Client: The target is the DNA-binding response regulator ColR from Gammaproteobacteria, possibly just one domain: MQVADLVYDLDTLEVTREGRMLKLNPVGLKLLAVLMQKSPHVLRREILEEALWGDDCPDSDSLRSHVHQLRQVIDKPFGKPLLQTVHGVGYRLAEGRDGV

The starting binder is this nanobody: QVKLEESGGGLVQAGGSLRLSCAASGRTFGILVMGWFRQTPGKERELVAAIITVTGYTHYADSVKGRFTISRDNAKSTVYLQMNSLKPEDTAVYYCAAPYDTNRWDYWGPGTQVTVSS

Computed backbone of the complex, before any changes:
């Protein structure tokens, strides 16, 4: 799976960006896989919560917390963010509008 | 813990078809991806196909694209490999594999032999 320079290699199960291997926890990996498969579409919060936890979503802050953790790994060390918040709607994984 | 068990292997004529099954038991909710590997004697295991359990996204080795199909039945915690247009070079031991809370292929079934005669 690939979105821009972010790669989830199913042969090795490695996640890389700019050739750098990234470490993710199981929830982070699941969140990433769902966002990558549906890229560049915006996924609503309830869709993401169902994918991560089914009927057993812990609380309303759990998705936000895991999105924050995922950004710390896949975006913060790099110059171009891929994980976007669509305010009032949800999240997506995509390049910026003009590719800058 | 997770336990994987393959079935459906056997002897088949070239051009024929087989369907492999992999039943997962135990704590299967934590399985993000399941895969089929194969191995011939003296060679390393190679990934044949993988499926992301929550999304249904599939990935195939180039050597099997268009001939093999990976699928799953979430209600049975079972993954399938439909193998069509089989060739003698597809002869191998086929293994089901899954990572559980890691990014490594940690859990493996005992394997099932597939033999394709010419």
């Amino acid at each position: 799976m690939q979105v821009a320079d972010l790669v989830y290699d199913l042969d090795t199960l490695e996640v890389t960006r700019e050739g750098r291997m990234l470490k993710l926890n199981p929830v982070g990996l699941k969140l990433l896989a769902v966002l990558m498969q549906k890229s560049p579409h915006v996924l609503r919060r309830e869709i993401l919560e169902e994918a991560l936890w089914g009927d057993d979503c812990p609380d309303s802050d759990s998705l936000r917390s895991h999105v924050h953790q995922l950004r710390q790994v896949i975006d913060k060390p790099f110059g171009k963010p891929l994980l976007q918040t669509v305010h009032g709607v949800g999240y997506r994984l995509a390049e910026g509008r003009d590719g800058v | 813990q997770v336990k994987l068990e393959e079935s459906g292997g056997g002897l088949v004529q070239a051009g024929g078809s087989l369907r492999l099954s992999c039943a997962a038991s135990g704590r299967t909710f934590g399985i993000l991806v399941m895969g089929w590997f194969r191995q011939t004697p003296g060679k390393e295991r190679e990934l044949v196909a993988a499926i992301i359990t929550v999304t249904g996204y599939t990935h195939y080795a180039d050597s099997v694209k268009g001939r093999f199909t990976i699928s799953r039945d979430n209600a049975k915690s079972t993954v399938y490999l439909q193998m069509n247009s089989l060739k003698p070079e597809d002869t191998a031991v086929y293994y089901c594999a899954a990572p559980y809370d890691t990014n490594r292929w940690d859990y493996w079934g005992p394997g099932t032999q597939v033999t394709v005669s010419s």

Where does it sit?

Consultant: The site spans the target's helical P26, L29, K30, A33, V34, Q37 and A51, strand residues M1, Y8 and L13, and loop residues L10, D11, L24 and N25. Numbering is sequential along each chain, not an antibody scheme. Every structure and outcome here is computed, not measured.

Client: Take F29Y+R104Y. The binder's F29, in CDR1, rests on target W53, while R104, in CDR3, grazes target L13. Do the mutations raise predicted binding?

Consultant: They don't; they lower it. No reliable pose emerges, and neither tyrosine can be singled out.

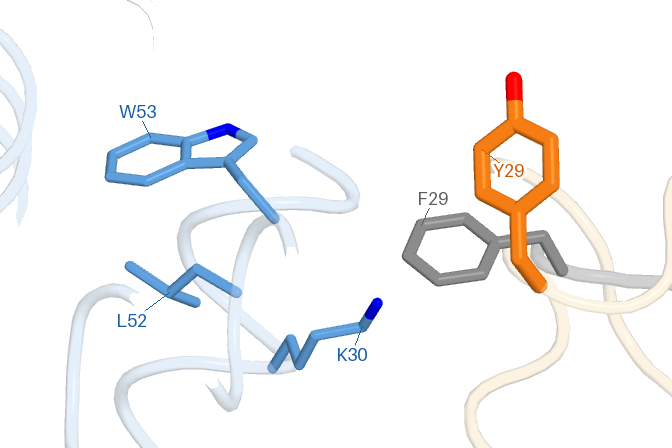
F29Y near target K30, L52 and W53, with the old side chain gray, the new one orange and target residues blue. Throughout, dashed lines are the polar contacts of just the one model drawn; some don't hold up in repeat predictions, and the text doesn't count them.

Client: In CDR2, T55 touches target V34 and Q37, hydrogen-bonding to Q37 through both side chain and backbone. D101, in CDR3, meets target P26. Is T55A+D101Y likely to make the binder stickier?

Consultant: No, likely far less sticky, with no dependable pose. Alanine removes a hydroxyl and some bulk, but the large tyrosine could equally be responsible.

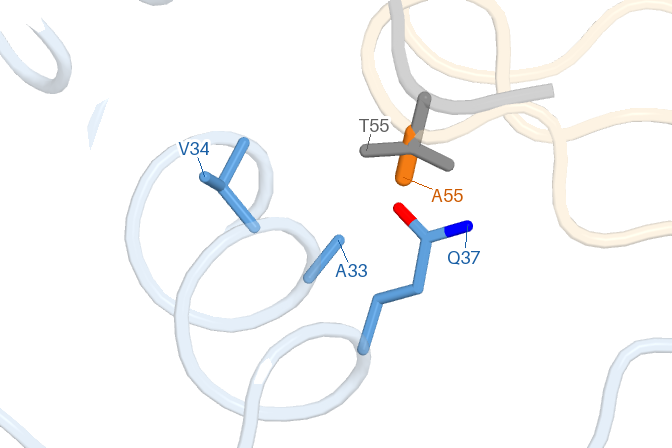
T55A beside target A33, V34 and Q37.

Client: Y57, in CDR2, lies against target M1, L10 and Q37. Does Y57T sacrifice binding strength?

Consultant: Yes, predicted strength falls sharply and placement becomes uncertain. Threonine is probably too short to cover the methionine and leucine as the ring does.

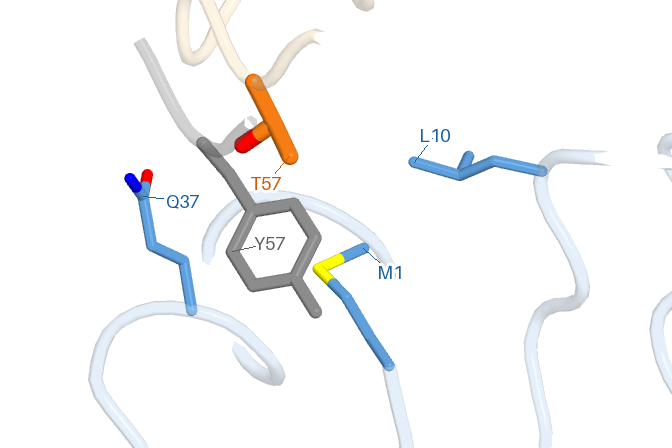
Y57T near target M1, L10 and Q37.

Client: Back at T55, with its grip on target V34 and Q37, does T55H raise predicted binding?

Consultant: It doesn't; it lowers it greatly, leaving no trustworthy pose. A flat, polar ring may fit poorly against this helix.

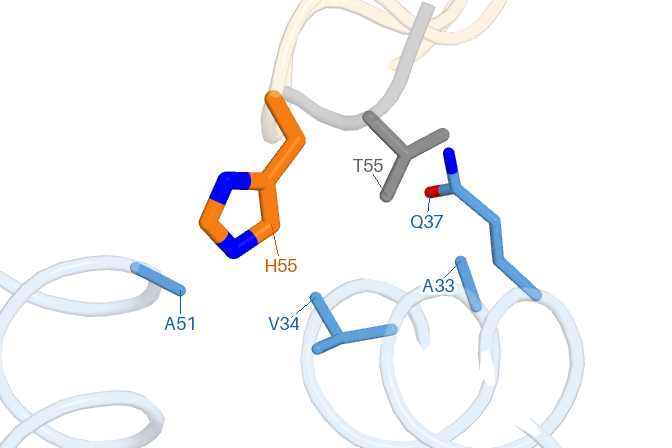
T55H among target A33, V34, Q37 and A51.

Client: V33 in CDR1 and W105 in CDR3 both contact target L13, and W105 hydrogen-bonds to target D11's backbone. Is V33A+W105F likely stickier?

Consultant: No, likely much less sticky, and the pose is unresolved. Both mutations shrink the cover over L13, and phenylalanine lacks tryptophan's hydrogen-bond donor, so either might matter.

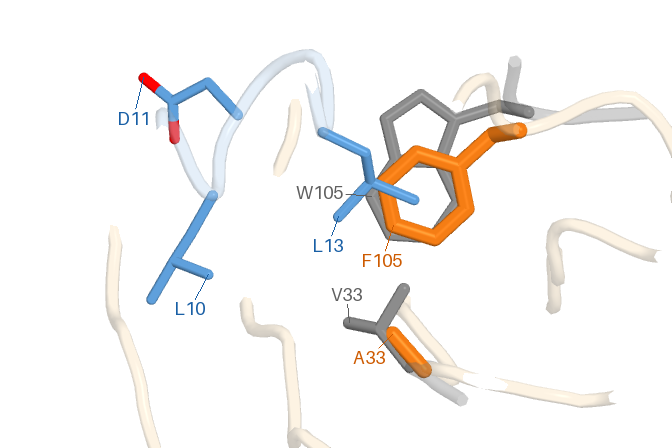
V33A+W105F around target L10, D11 and L13.

Client: F29 leans on target W53, and V54, in CDR2, on target K30. Does F29T+V54H sacrifice strength?

Consultant: No, predicted strength improves, and this design becomes the current lead. H54 keeps the K30 contact and adds a hydrogen bond to its backbone, which valine's side chain cannot make. T29 has no stable partner, and the binder's L32 loses target Y8. The new bond plausibly helps, though the mutations aren't separated.

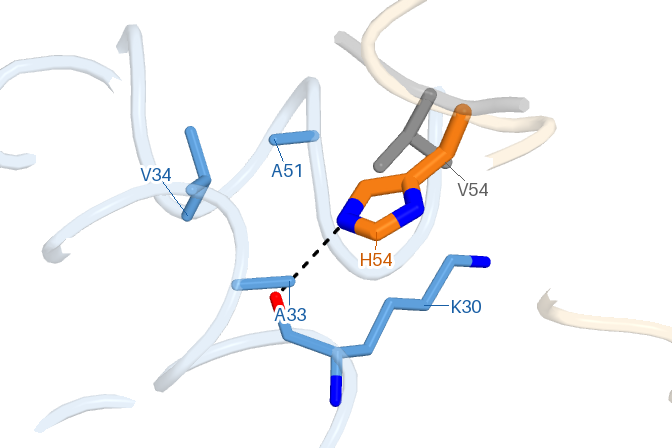
V54H beside target K30, A33, V34 and A51.

Client: In the current lead, T55 still touches target V34 and Q37 and hydrogen-bonds to Q37. Does T55I raise predicted binding?

Consultant: It does, and it carries forward. I55 contacts target A33 as well as V34 and Q37, and its backbone bonds to Q37. Isoleucine branches like threonine but is longer and nonpolar, so a closer fit against A33 and V34 seems to outweigh the lost hydroxyl.

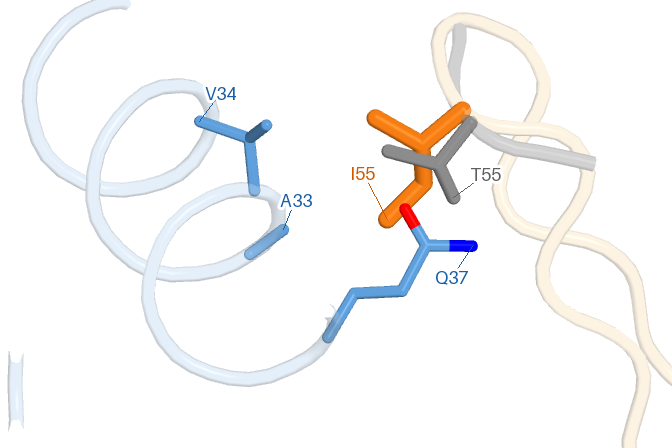
T55I against target A33, V34 and Q37.

Client: L32, in CDR1, sits on target P26, L29 and K30, while T102, in CDR3, has no lasting contact. Is L32V+T102V likely stickier?

Consultant: Yes, likely stickier, and both join the current lead. V32 keeps the same partners, V102 reaches target P26 and L29, and the binder's I52 gains target Y8. Swapping a hydroxyl for a methyl at 102 probably suits that greasy patch, although neither mutation is isolated.

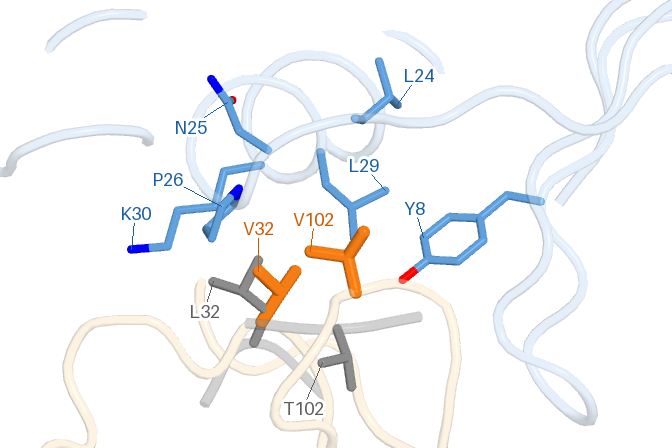
L32V+T102V near target Y8, N25, P26, L29 and K30.

Client: T29 brushes target K30, V33 meets target L13, and I52, in CDR2, nestles against target Y8, L10 and A33. Does T29F+V33A+I52P sacrifice strength?

Consultant: Yes, predicted strength drops steeply, with no credible pose. Proline could distort CDR2 and alanine removes packing, but their effects are entangled with the returning phenylalanine's.

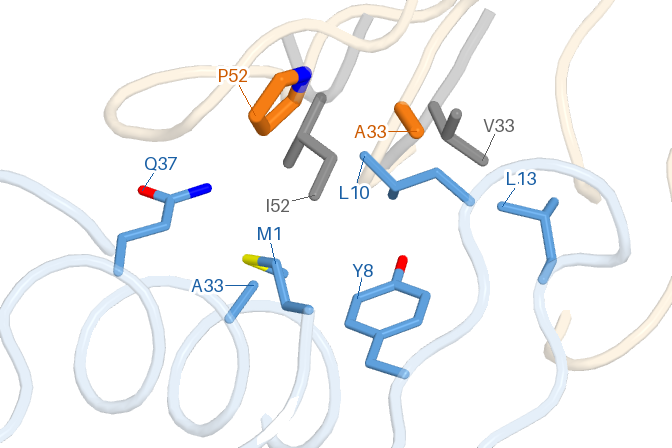
I52P and V33A near target Y8, L10, L13 and A33.

Client: V32 contacts target P26, L29 and K30. In CDR3, P99 touches target L13, and D101 now has no regular partner. Does V32L+P99V+D101N raise predicted binding?

Consultant: It does, giving a new current lead. L32 holds P26 and K30, V99 keeps L13, and N101 remains unengaged. The binder's V33 shifts from target L13 to L10, and V102 adds target N25. Meanwhile, framework L47 loses target D11, and W105 loses its bond to D11's backbone. These mixed changes don't explain the gain.

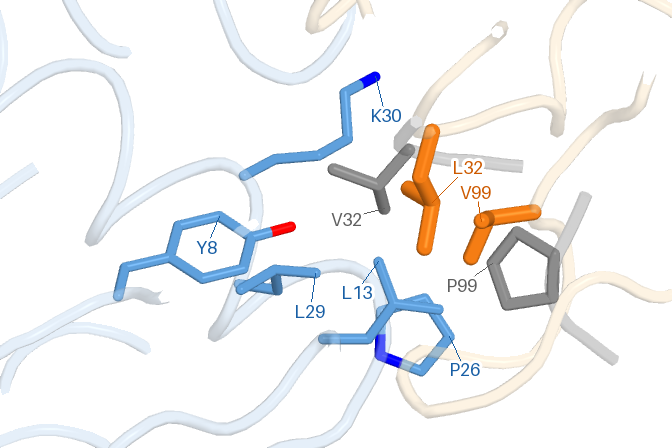
V32L and P99V near target L13, P26, L29 and K30.

Client: Now L32 lies on target P26 and K30, and Y57 on target M1 and L10. Is L32F+Y57R likely stickier?

Consultant: No, likely far less sticky, without a convincing pose. Phenylalanine might crowd the helix, or arginine might bring charge onto a nonpolar surface.

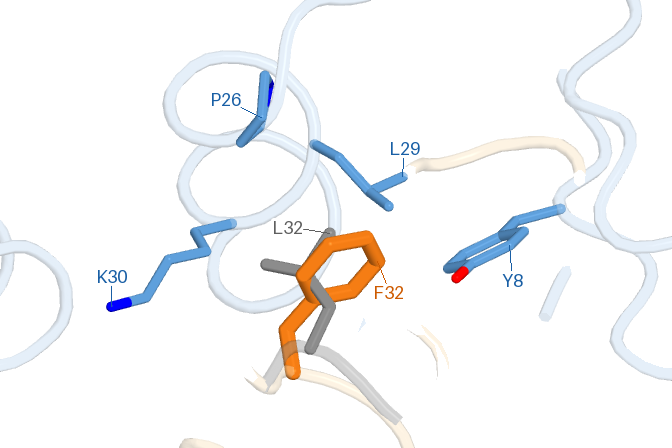
L32F laid onto the earlier design's pose, near target Y8, P26, L29 and K30.

Client: L32 has those same partners, and I55 covers target A33, V34 and Q37. Does L32V+I55V sacrifice strength?

Consultant: Yes, heavily in the predictions, and the pose is uncertain. An earlier lead accommodates V32, so suspicion falls on the shortened side chain at 55, though the surrounding sequence differs.

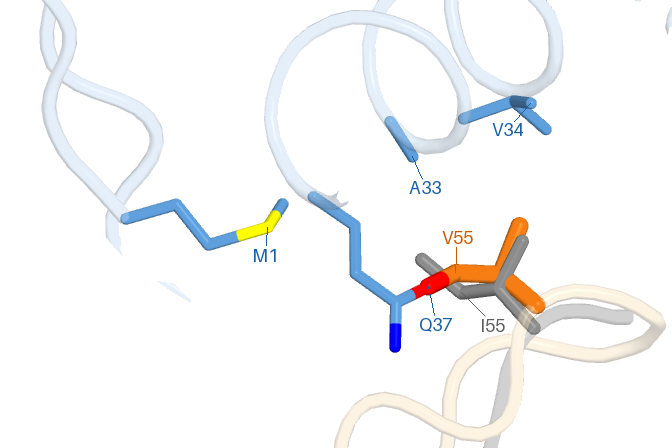
I55V near target M1, A33, V34 and Q37.

Client: Does I55Q, replacing that isoleucine on target A33, V34 and Q37, raise predicted binding?

Consultant: It doesn't; it lowers it markedly, with no settled pose. Glutamine can hydrogen-bond, but its flexible, polar chain probably can't match the compact fit of isoleucine or threonine.

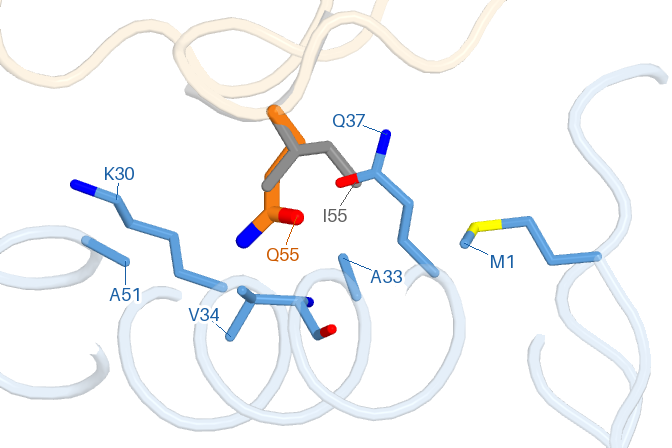
I55Q laid onto the earlier design's pose, near target A33, V34 and Q37.

Client: T29 has no persistent contact, while V102 touches target N25, P26 and L29. Is T29F+V102S likely stickier?

Consultant: No, likely much less sticky, and the binder can't be placed reliably. Small, polar serine would give up nonpolar packing, but phenylalanine at 29 may contribute too.

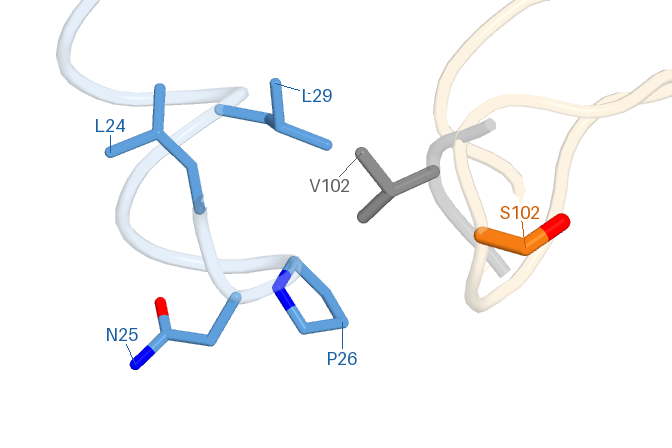
V102S beside target L24, N25, P26 and L29.

Client: With Y57 resting on target M1 and L10, does Y57R alone sacrifice strength?

Consultant: Yes, the predicted loss is large, with no firm pose. Since threonine also fares badly, this spot seems to want a broad, uncharged ring. Arginine alone could account for the L32F+Y57R result, leaving L32F unjudged.

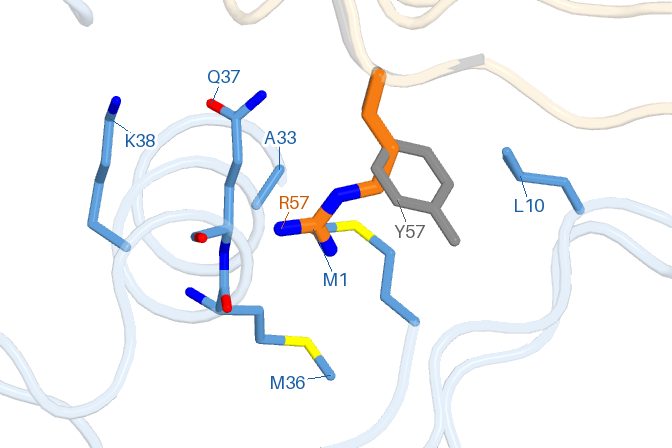
Y57R laid onto the earlier design's pose, near target M1, L10 and Q37.

Client: I55 covers target A33, V34 and Q37. H59, also in CDR2, touches target L10 and hydrogen-bonds to target D11. Does I55F+H59L raise predicted binding?

Consultant: It doesn't; it lowers it substantially, and the pose is in doubt. Phenylalanine may be too bulky, and leucine's side chain can't bond to D11. Either could be the cause.

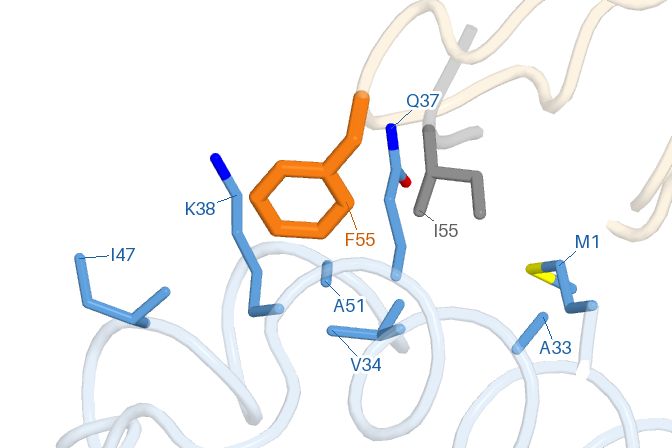
I55F among target A33, V34, Q37 and A51.

Client: H54 lies along target K30 and bonds to its backbone. Is H54Q likely stickier?

Consultant: No, likely far less sticky, with no assured pose. Glutamine also offers a donor, and valine is tolerated at the start without one, so a compact, less flexible shape may matter alongside the bond.

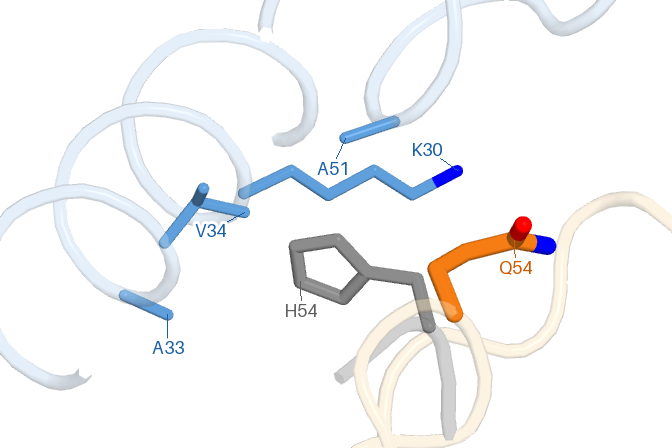
H54Q beside target K30, A33, V34 and A51.

Client: Which design is best overall?

Consultant: The one carrying F29T+V54H+T55I+P99V+D101N+T102V, with L32 restored. It is predicted to bind far better than the start, with a confidently modelled interface.

Its sequence is: QVKLEESGGGLVQAGGSLRLSCAASGRTTGILVMGWFRQTPGKERELVAAIITHIGYTHYADSVKGRFTISRDNAKSTVYLQMNSLKPEDTAVYYCAAVYNVNRWDYWGPGTQVTVSS

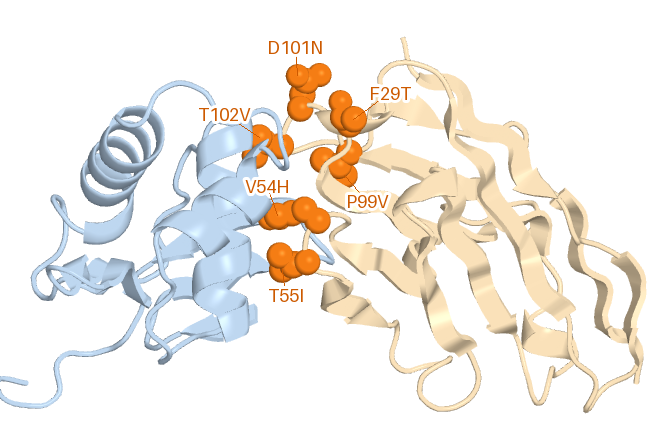
The whole final complex, target pale blue and binder pale orange, with side chains that differ from the start as orange spheres.

Client: What does this target want from a binder?

Consultant: The predictions favor closely fitted nonpolar packing with well-placed hydrogen bonds, centered on CDR2. Single mutations give the clearest support: isoleucine at 55 against target A33, V34 and Q37, tyrosine at 57 over target M1 and L10, and histidine at 54, bonding to target K30's backbone.

The remaining preferences rest on combined mutations and modelled contacts. They favor I52 against target Y8, L10 and A33, and H59 bonding to target D11. Leucine or valine at 32 and valine at 102 cover the patch around target P26. V33 meets target L10, while V99 and W105 cover target L13, whose backbone bonds to the binder's N103.

The predictions argue against histidine or glutamine at 55, threonine or arginine at 57, and glutamine at 54. Less certainly, they discourage alanine, valine or phenylalanine at 55, shrinking 33, 102 or 105, proline at 52, leucine at 59, and an aromatic residue at 29.